Mutating a nanobody against a Saccharibacteria protein

The target is the succinylglutamate desuccinylase/aspartoacylase catalytic domain-containing protein from unclassified Candidatus Saccharibacteria.

Target sequence: MRIKKIYVIACLHGDEPFGLKVLAHLRQVGDERIIRQVGHPEALAKRKEFLEANLNRSFGPDAPPSKEARIAKHILRDIKAHQPDLIIDIHTAECAVGKSAIICQINRQCLDIVKRLGMDYVFENVPTISRQNLVGQNPDKSIILEFGRGLRSDQLALGVARKIADLLTDEPAPKVKLKVYSKTRCIGNNEAAGIKLENYVFNKKLGGYPYLVGKNTYTEYAGFLAQKEERL

Starting nanobody, numbered sequentially along the chain: QWQLVESGGGLVQAGGSLRLSCTASGFTISNYILGWYRQTAGNEREWVALITIDGDAYYADSVKGRFTISRDNAKNTVYLQMNSLKPEDTAVYYCTARDADEFDPDSEYWGQGTPVTVSS

This is the structural model for those sequences.
Amino acid sequence: MRIKKIYVIACLHGDEPFGLKVLAHLRQVGDERIIRQVGHPEALAKRKEFLEANLNRSFGPDAPPSKEARIAKHILRDIKAHQPDLIIDIHTAECAVGKSAIICQINRQCLDIVKRLGMDYVFENVPTISRQNLVGQNPDKSIILEFGRGLRSDQLALGVARKIADLLTDEPAPKVKLKVYSKTRCIGNNEAAGIKLENYVFNKKLGGYPYLVGKNTYTEYAGFLAQKEERL
Amino acid sequence: QWQLVESGGGLVQAGGSLRLSCTASGFTISNYILGWYRQTAGNEREWVALITIDGDAYYADSVKGRFTISRDNAKNTVYLQMNSLKPEDTAVYYCTARDADEFDPDSEYWGQGTPVTVSS
């Protein structure tokens, strides 16, 4: 699959400004095949995750009316107008998840892209969340890059921008193995009560590997769980 | 010690144009995300526009196509060109600057505001 156009979006949440550094470096690259967007400029300006509703839960047809639901429709129209071969959505987390990618379809093509982007972990998008988030709206060509605690440097942003631009070349993926987490679900808040959760560490009580635990952005659940870990 | 100072506000007739300027002193804006807000009496500040460090501009729906934000890092200044002005654009306009490298909410600078009145 030759990638000829990439859509890179950052700041679906206004309190995650790291992606702006990546967008700035991509502008310096100057390749017209790379589309750069800020997802939620007003939330970014106000340093808020969102204004009325979580934008990355507002992309599905069941989203209640909100400022974010209107923004989500605009983003989808913008993506459709550009016809990208790949959509990259840049997020950060305040928990220790390292350099991770979230994808809907675990296949050779997606894993090779994640390897070329220099990520170490892959988490399969939770099926119930896929109806609601941006990556789930184009599941065959969308990747979230999720950068854990402390991963905010300009050097990292430059490296990410260069790796994104390199995807436009026909280079083979590096010979590395990813830790891939699949068969995923949400962790209920009551289910998590009294349990110490650690990202990527098998939890015997839950029967799986937690992901994005310790993040306070979810009121409905304590994080995510994968029942399967592979090295691919 | 560091501040943002808006200028260029005033009275203008509907359909007219006005250019606001906001100059920083005590810091350089080159690594700052810059913005404009406006406020009418008794209401919350309304976001108007944002310009990133690399110059990409974003606008509230109410001003899209009529307003243009720009930056001149050499002059340490951010601008808001306001065209096709309407009476509902009447407000006090504030500029802001936020360090692109810093998550800390206390690192944001605000101007004192410049009033704009659009008469019918």
């Amino acid at each position: 699959m030759r990638i000829k156009k990439i859509y890179v979006i950052a700041c679906l949440h206004g309190d995650e400004p790291f992606g702006l550094k990546v967008l700035a470096h991509l502008r310096q690259v100057g390749d017209e095949r790379i589309i750069r967007q800020v997802g939620h400029p007003e939330a970014l300006a106000k340093r808020k995750e969102f204004l009325e509703a979580n934008l990355n839960r507002s992309f599905g047809p069941d989203a209640p009316p909100s400022k974010e639901a209107r923004i989500a429709k605009h983003i989808l129209r913008d993506i459709k107008a550009h016809q990208p071969d790949l959509i990259i959505d840049i997020h950060t987390a305040e928990c220790a998840v390292g350099k991770s990618a979230i994808i809907c379809q675990i296949n050779r093509q997606c894993l090779d892209i994640v390897k070329r982007l220099g990520m170490d972990y892959v988490f399969e998008n939770v099926p119930t969340i896929s109806r609601q988030n941006l990556v789930g709206q184009n599941p065959d060509k969308s990747i979230i890059l999720e950068f854990g605690r402390g991963l905010r440097s300009d050097q990292l942003a430059l490296g990410v921008a260069r790796k994104i631009a390199d995807l436009l070349t026909d280079e083979p993926a590096p010979k590395v193995k990813l830790k891939v987490y699949s068969k995923t679900r949400c962790i209920g808040n009551n289910e998590a009560a009294g349990i110490k959760l650690e990202n990527y560490v098998f939890n015997k009580k839950l029967g799986g590997y937690p992901y994005l635990v310790g993040k306070n952005t979810y009121t409905e659940y304590a994080g995510f769980l994968a029942q399967k870990e592979e090295r691919l | 010690q560091w501040q943002l100072v808006e200028s260029g506000g005033g009275l203008v007739q509907a359909g007219g144009s006005l250019r606001l300027s906001c100059t920083a002193s005590g810091f350089t804006i080159s690594n700052y995300i810059l913005g404009w807000y406006r406020q009418t009496a008794g209401n919350e500040r309304e976001w108007v526009a944002l310009i990133t460090i690399d110059g990409d501009a974003y606008y509230a729906d109410s001003v899209k196509g009529r307003f243009t934000i720009s930056r001149d890092n050499a002059k340490n200044t951010v601008y808001l060109q306001m065209n096709s002005l309407k009476p509902e654009d009447t407000a006090v306009y504030y500029c802001t600057a936020r360090d692109a490298d810093e998550f800390d909410p206390d690192s944001e600078y605000w101007g004192q505001g410049t009033p704009v009145t659009v008469s019918s």

All structures and outcomes here are computed rather than measured, with each effect judged by comparing predicted interfaces.

The first design, Phe103→Tyr in the binder's CDR3, is predicted to bind about as well as the starting nanobody. Either ring rests against target Pro17, and the added hydroxyl finds no partner. Elsewhere, binder Tyr37 and Arg98 lose their packing against target Lys46 and Ala45, respectively, at no evident cost. The start remains the running best.

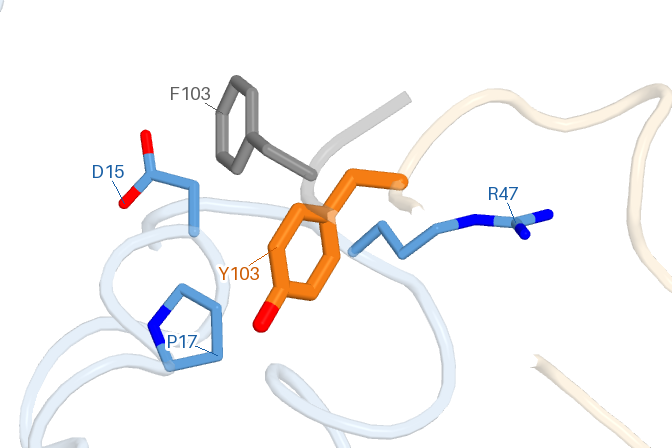
Phe103→Tyr near target Asp15, Pro17 and Arg47, with the old side chain in gray, the new one in orange and target residues in blue. Throughout, dashed lines are the polar contacts of just the one model drawn; the text counts only contacts that most of the models share.

Swapping in Arg98→Glu, in CDR3, is expected to leave an equally good binder. Arg98 hydrogen-bonds to the backbone of target Leu44 and Ala45, but holds its positive charge close to target Arg47. Glutamate gives up those hydrogen bonds and forms a salt bridge with Arg47. The gain and loss plausibly cancel, and the mutation is not kept.

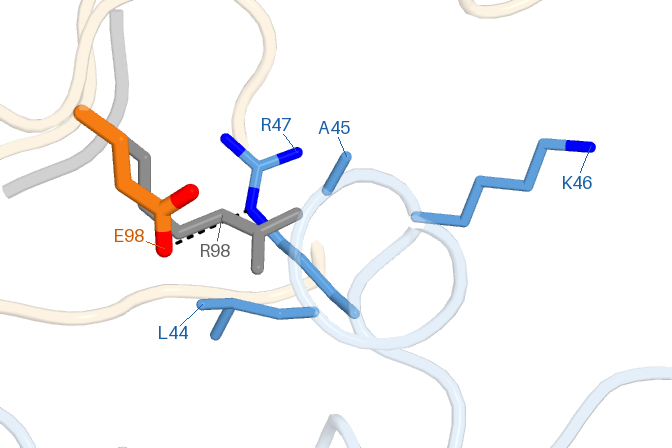
Arg98→Glu beside target Leu44, Ala45, Lys46 and Arg47.

With Arg98→Asp + Phe103→Tyr, the binder is predicted to grip the target far worse. No reliable bound arrangement emerges, so there are no new contacts to read. Since Tyr103 alone is neutral, suspicion falls on Asp98 or the combination. Aspartate may lose arginine's hydrogen bonds while being too short to copy glutamate's salt bridge. The pair is dropped.

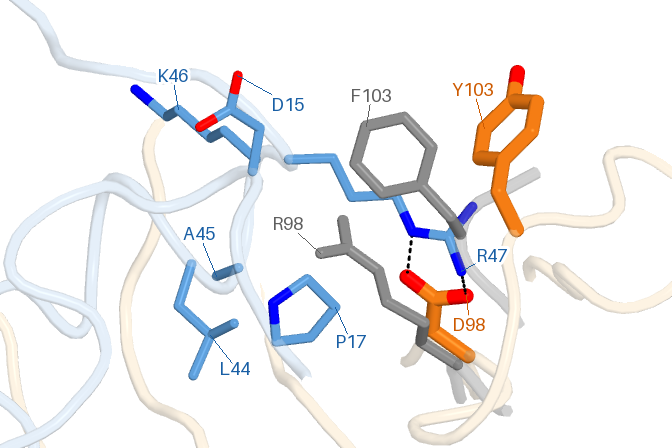
Arg98→Asp + Phe103→Tyr with target Asp15, Pro17 and Leu44 through Arg47.

Glu108→Leu, late in CDR3, is a large predicted gain for binding. Glutamate only grazes target Ala45 and Arg47, and leucine only grazes Ala45. Binder Tyr37 and Arg98 even lose hydrogen bonds to the backbone of target Ala45 and Leu44, respectively. The contacts do not explain the gain. This design becomes the running best.

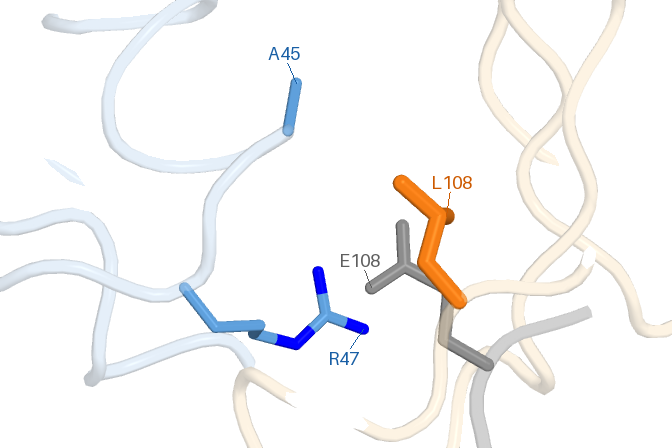
Glu108→Leu near target Ala45 and Arg47.

Next the binder carries Phe103→Tyr + Asp104→Ser, and it outperforms the running best in modelled binding. The ring at 103 moves from target Pro17 to target Arg152, where it packs and forms a hydrogen bond. Neither residue at 104 holds a steady contact in this background. Binder Glu102 gains packing on Pro17 and a salt bridge with Arg152, while binder Asp101 loses its bridge to target Lys21. CDR3 appears to resettle, and this comparison cannot divide the credit. Both mutations are carried forward.

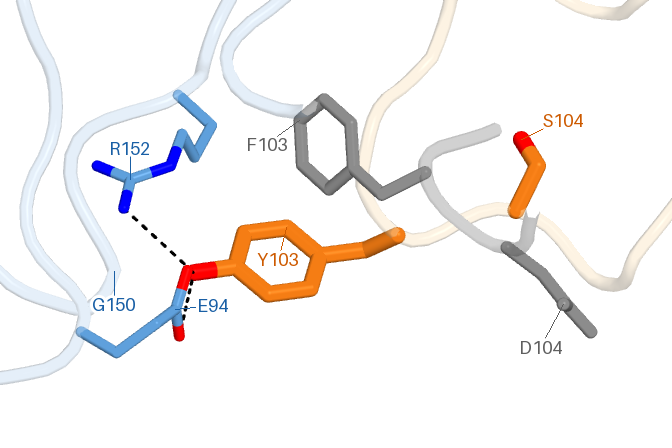
Phe103→Tyr + Asp104→Ser near target Glu94, Gly150 and Arg152, with the old binder laid onto the new pose.

The Asp54→Lys variant, set against the running best, is predicted to be a far weaker binder. Asp54, in CDR2, lies against target Ala24 and Arg27, makes a backbone hydrogen bond to Arg27 and pairs with target Arg36. The lysine variant cannot be placed on the target with confidence. A positive charge beside two arginines is the likely problem, and Asp54 stays.

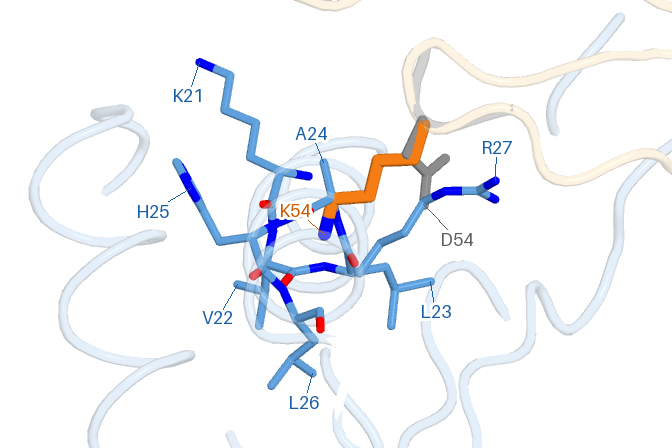
Asp54→Lys laid onto the earlier design's pose, beside target Lys21 through Arg27.

Swapping in Ala100→Ile, in CDR3, is expected to make the binder stronger. Alanine merely brushes target Pro17, whereas isoleucine reaches Leu20 on a target helix, and that hydrophobic pairing probably helps. Binder Asp101 also regains its salt bridge with target Lys21. Binder Glu102 leaves target Pro17 and Arg152 and makes a backbone hydrogen bond to target Arg47. Ile100 joins the running best.

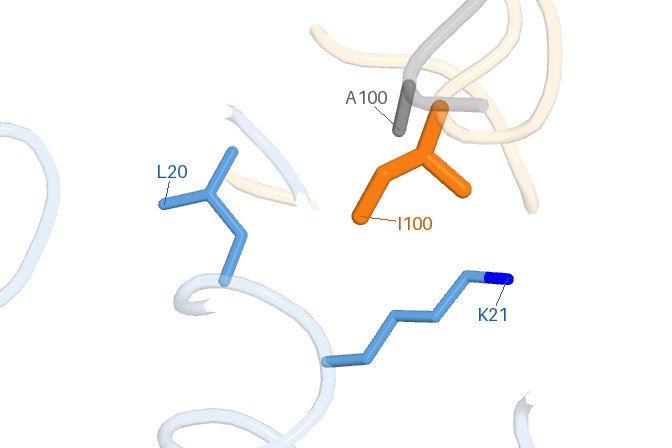
Ala100→Ile beside target Leu20 and Lys21.

With Glu102→Tyr, in CDR3, the modelled grip on the target is far worse. The backbone hydrogen bond to target Arg47 disappears, and tyrosine finds no lasting contact in exchange. The bulky ring may disturb the loop, or the negative charge may be useful near this basic part of the target. The mutation is discarded.

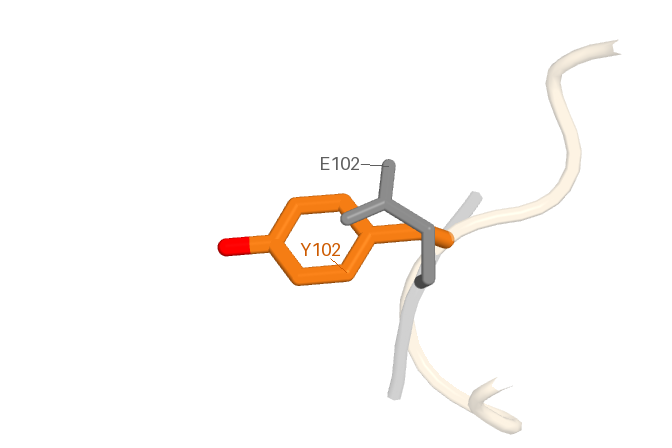
Glu102→Tyr, with no target residue close enough to be drawn.

Asp54→Tyr is predicted to be binding-neutral. Tyrosine preserves the packing against target Ala24 and Arg27 and the backbone hydrogen bond to Arg27, but loses the salt bridge with target Arg36. That bridge therefore seems dispensable, which suggests that lysine's trouble here comes from adding a positive charge more than from removing a negative one. The running best keeps Asp54.

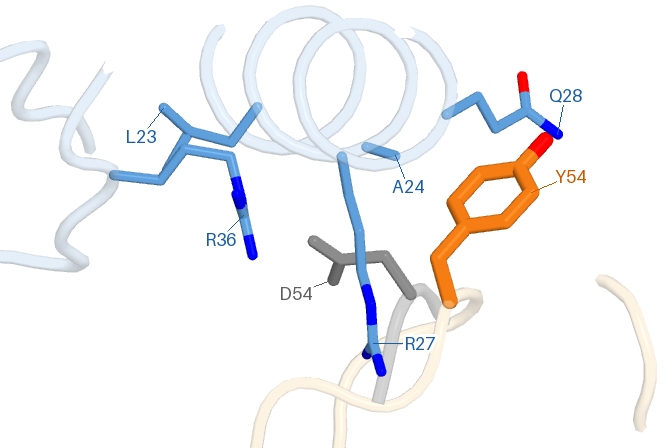
Asp54→Tyr among target Leu23, Ala24, Arg27, Gln28 and Arg36.

The next design carries Tyr58→Asp + Arg98→Val and falls far short of the running best in predicted binding. Tyr58, in CDR2, hydrogen-bonds to the backbone of target Val38 and lies against Val38 and Pro41. Arg98 bonds to the backbone of target Ala45 and leans on target Arg47. The variant yields no trustworthy pose. Both replacements may be too short to keep these contacts, but the blame cannot be assigned to either one. Neither is kept.

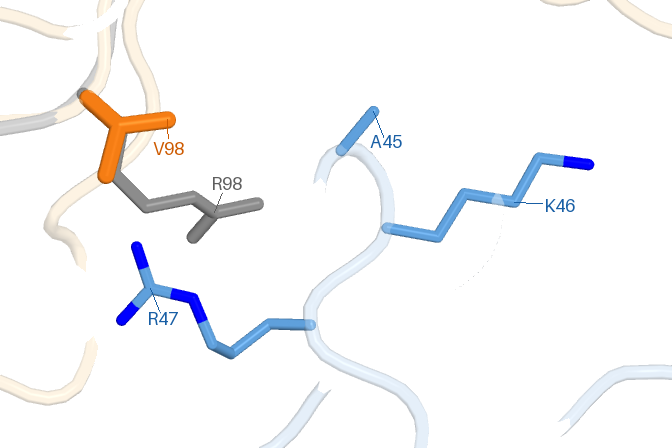
Arg98→Val laid onto the earlier design's pose, near target Ala45, Lys46 and Arg47.

The Tyr103→Phe reversion, set against the running best, is computed to be an equivalent binder. By this stage Tyr103 rests on target Pro17 and no longer bonds to target Arg152. Phenylalanine keeps Pro17 and adds packing against target Leu44 and Arg47, plus a backbone hydrogen bond to Arg47, without evident benefit. The hydroxyl again seems unimportant, hinting that Ser104 matters in the earlier pair, though it is untested alone. Tyr103 stays.

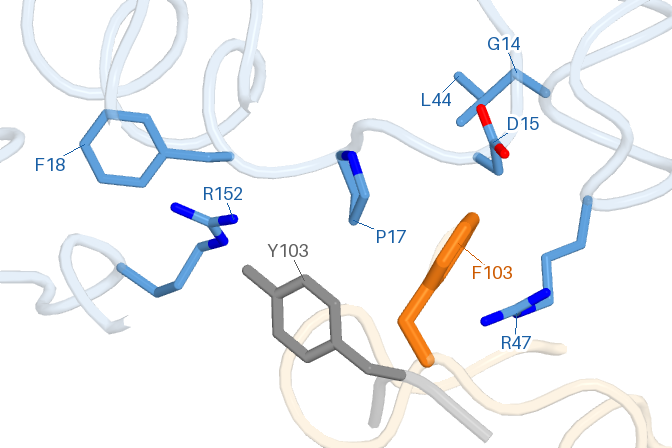
Tyr103→Phe with target residues including Pro17, Leu44, Arg47 and Arg152.

Swapping in Glu102→Asp is predicted to leave the binder stronger. Both residues make the same backbone hydrogen bond to target Arg47, so the contacts do not account for the difference. Given the tyrosine result, one possibility is that a compact acidic side chain suits this part of CDR3. Asp102 is carried into the running best.

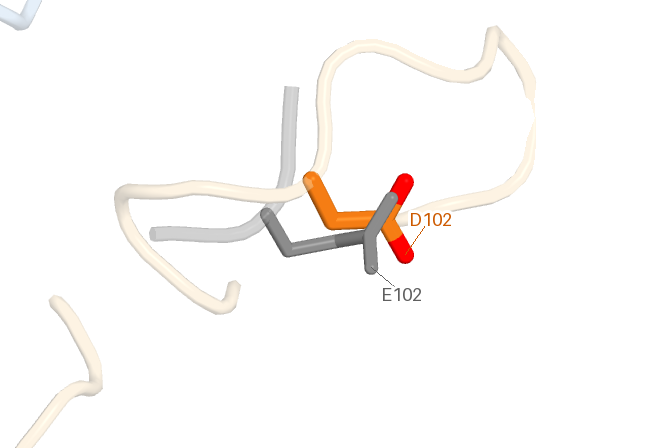
Glu102→Asp, with no target residue near enough to appear.

With Asp56→Gln + Arg98→Glu, the binder is expected to grip the target worse. In CDR2, Asp56 forms salt bridges with target Arg27 and Arg36, while glutamine offers only a hydrogen bond to the Arg36 backbone. Glu98 again trades hydrogen bonding to the target backbone for a salt bridge with target Arg47. New contacts elsewhere, including a hydrogen bond from binder Tyr58 to target Gln37, do not make up the difference. Losing Asp56 is the likelier cause, since Glu98 alone is neutral, albeit in an earlier background. Both are dropped.

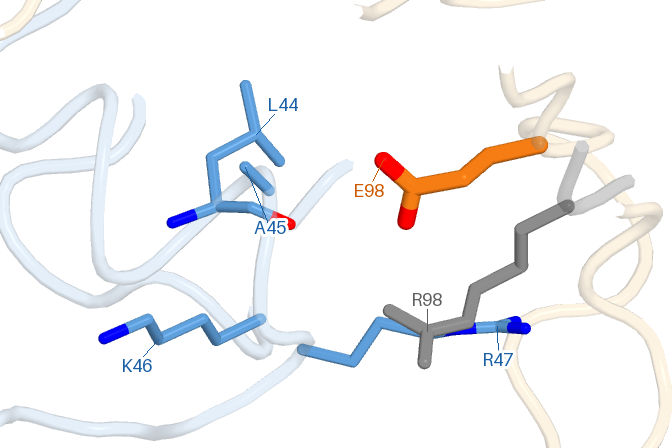
Arg98→Glu alongside target Leu44 through Arg47.

Ile100→Ala is a large loss for predicted binding. Isoleucine now packs against both Leu20 and Lys21 of the target, and alanine holds no steady contact. This single reversion supports the idea that position 100 needs enough nonpolar bulk to reach the helix. Ile100 is retained.

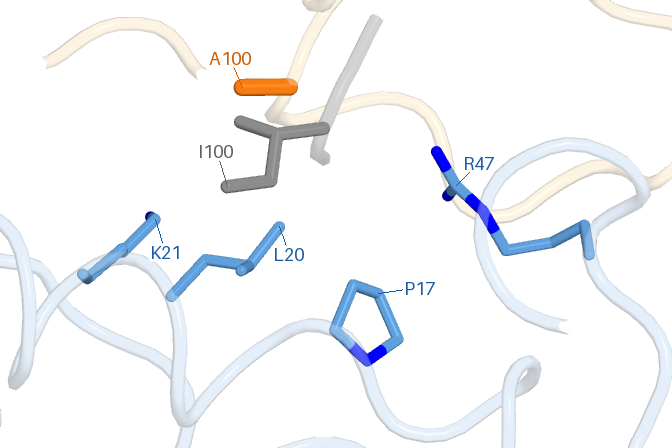
Ile100→Ala with target Pro17, Leu20, Lys21 and Arg47.

A design carrying Leu50→Val, in CDR2, matches the running best in modelled binding. Leucine sits against target Leu44 and Ala45, whereas valine sits against Pro41 and Ala45 of the same helix. Binder Thr52 also picks up a contact with target Leu20. Either aliphatic side chain seems to cover this patch adequately, and Leu50 stays.

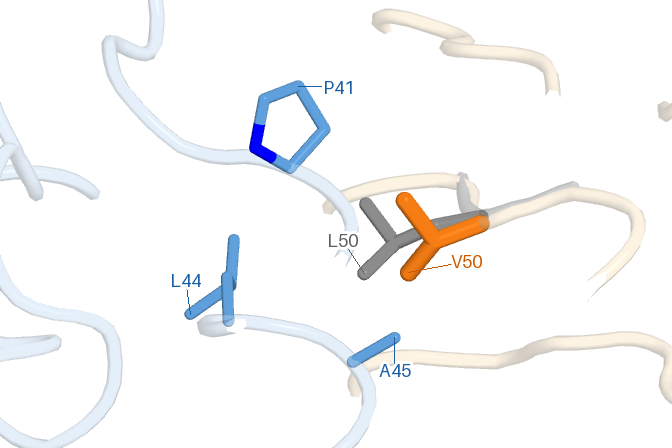
Leu50→Val beside target Pro41, Leu44 and Ala45.

The Arg98→Trp + Ile100→Ala variant, set against the running best, is predicted to be a far weaker binder. Tryptophan packs against target Pro17, Leu44 and Arg47, and hydrogen-bonds to the backbone of Leu44 in place of Ala45. Binder Ser104 and Ser107 gain hydrogen bonds to Arg47. However, Ala100 gives up target Leu20 and Lys21 and only skims Pro17, and binder Ile53 comes off target Ala24. Ala100 alone already brings a large loss, so tryptophan fails to rescue it but is not shown to be harmful itself. Neither is kept.

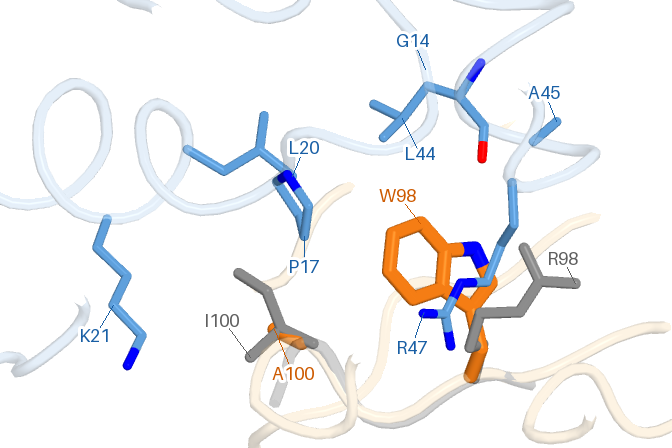
Arg98→Trp + Ile100→Ala with target residues including Pro17, Leu20, Lys21, Leu44 and Arg47.

The best design overall carries Ala100→Ile + Glu102→Asp + Phe103→Tyr + Asp104→Ser + Glu108→Leu, all in CDR3. It is predicted to bind far better than the start, and its interface is modelled with confidence.

Final sequence: QWQLVESGGGLVQAGGSLRLSCTASGFTISNYILGWYRQTAGNEREWVALITIDGDAYYADSVKGRFTISRDNAKNTVYLQMNSLKPEDTAVYYCTARDIDDYSPDSLYWGQGTPVTVSS

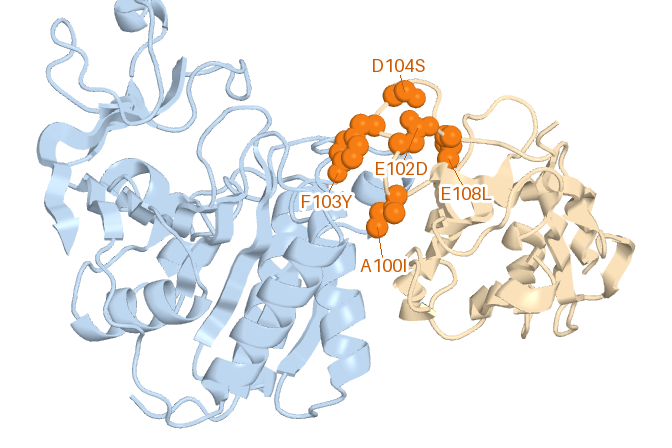
The whole final complex, with the target in pale blue, the binder in pale orange and the side chains that differ from the start as orange spheres.

The predictions favor a binder that covers the target's exposed helices with hydrophobic side chains and meets the nearby basic residues with acids. Binder Ile100 on target Leu20 and Lys21 has the clearest support. Binder Ile33, Trp47, Leu50, Ile53 and Tyr58 together cover target Leu20, Ala24, Val38, Pro41, Leu44 and Ala45. Of that group only position 50 is tested alone, and valine serves equally there. Either phenylalanine or tyrosine suits binder position 103 over target Pro17. Leucine is strongly favored over glutamate at 108 despite scarcely meeting the target, while Ser104 is supported only as part of a pair.

Among the polar contacts, the predictions favor binder Asp56 facing target Arg27 and Arg36, and a short acid at 102 with a backbone hydrogen bond to target Arg47. Binder Asp101, never mutated, pairs with target Lys21. Position 54 accepts aspartate or tyrosine, and position 98 accepts arginine or, at least in the starting background, glutamate. The binder residues to avoid are lysine at 54, alanine at 100 and tyrosine at 102. Glutamine at 56, aspartate at 58 and short side chains at 98 also look unfavorable, although that evidence comes only from paired mutations.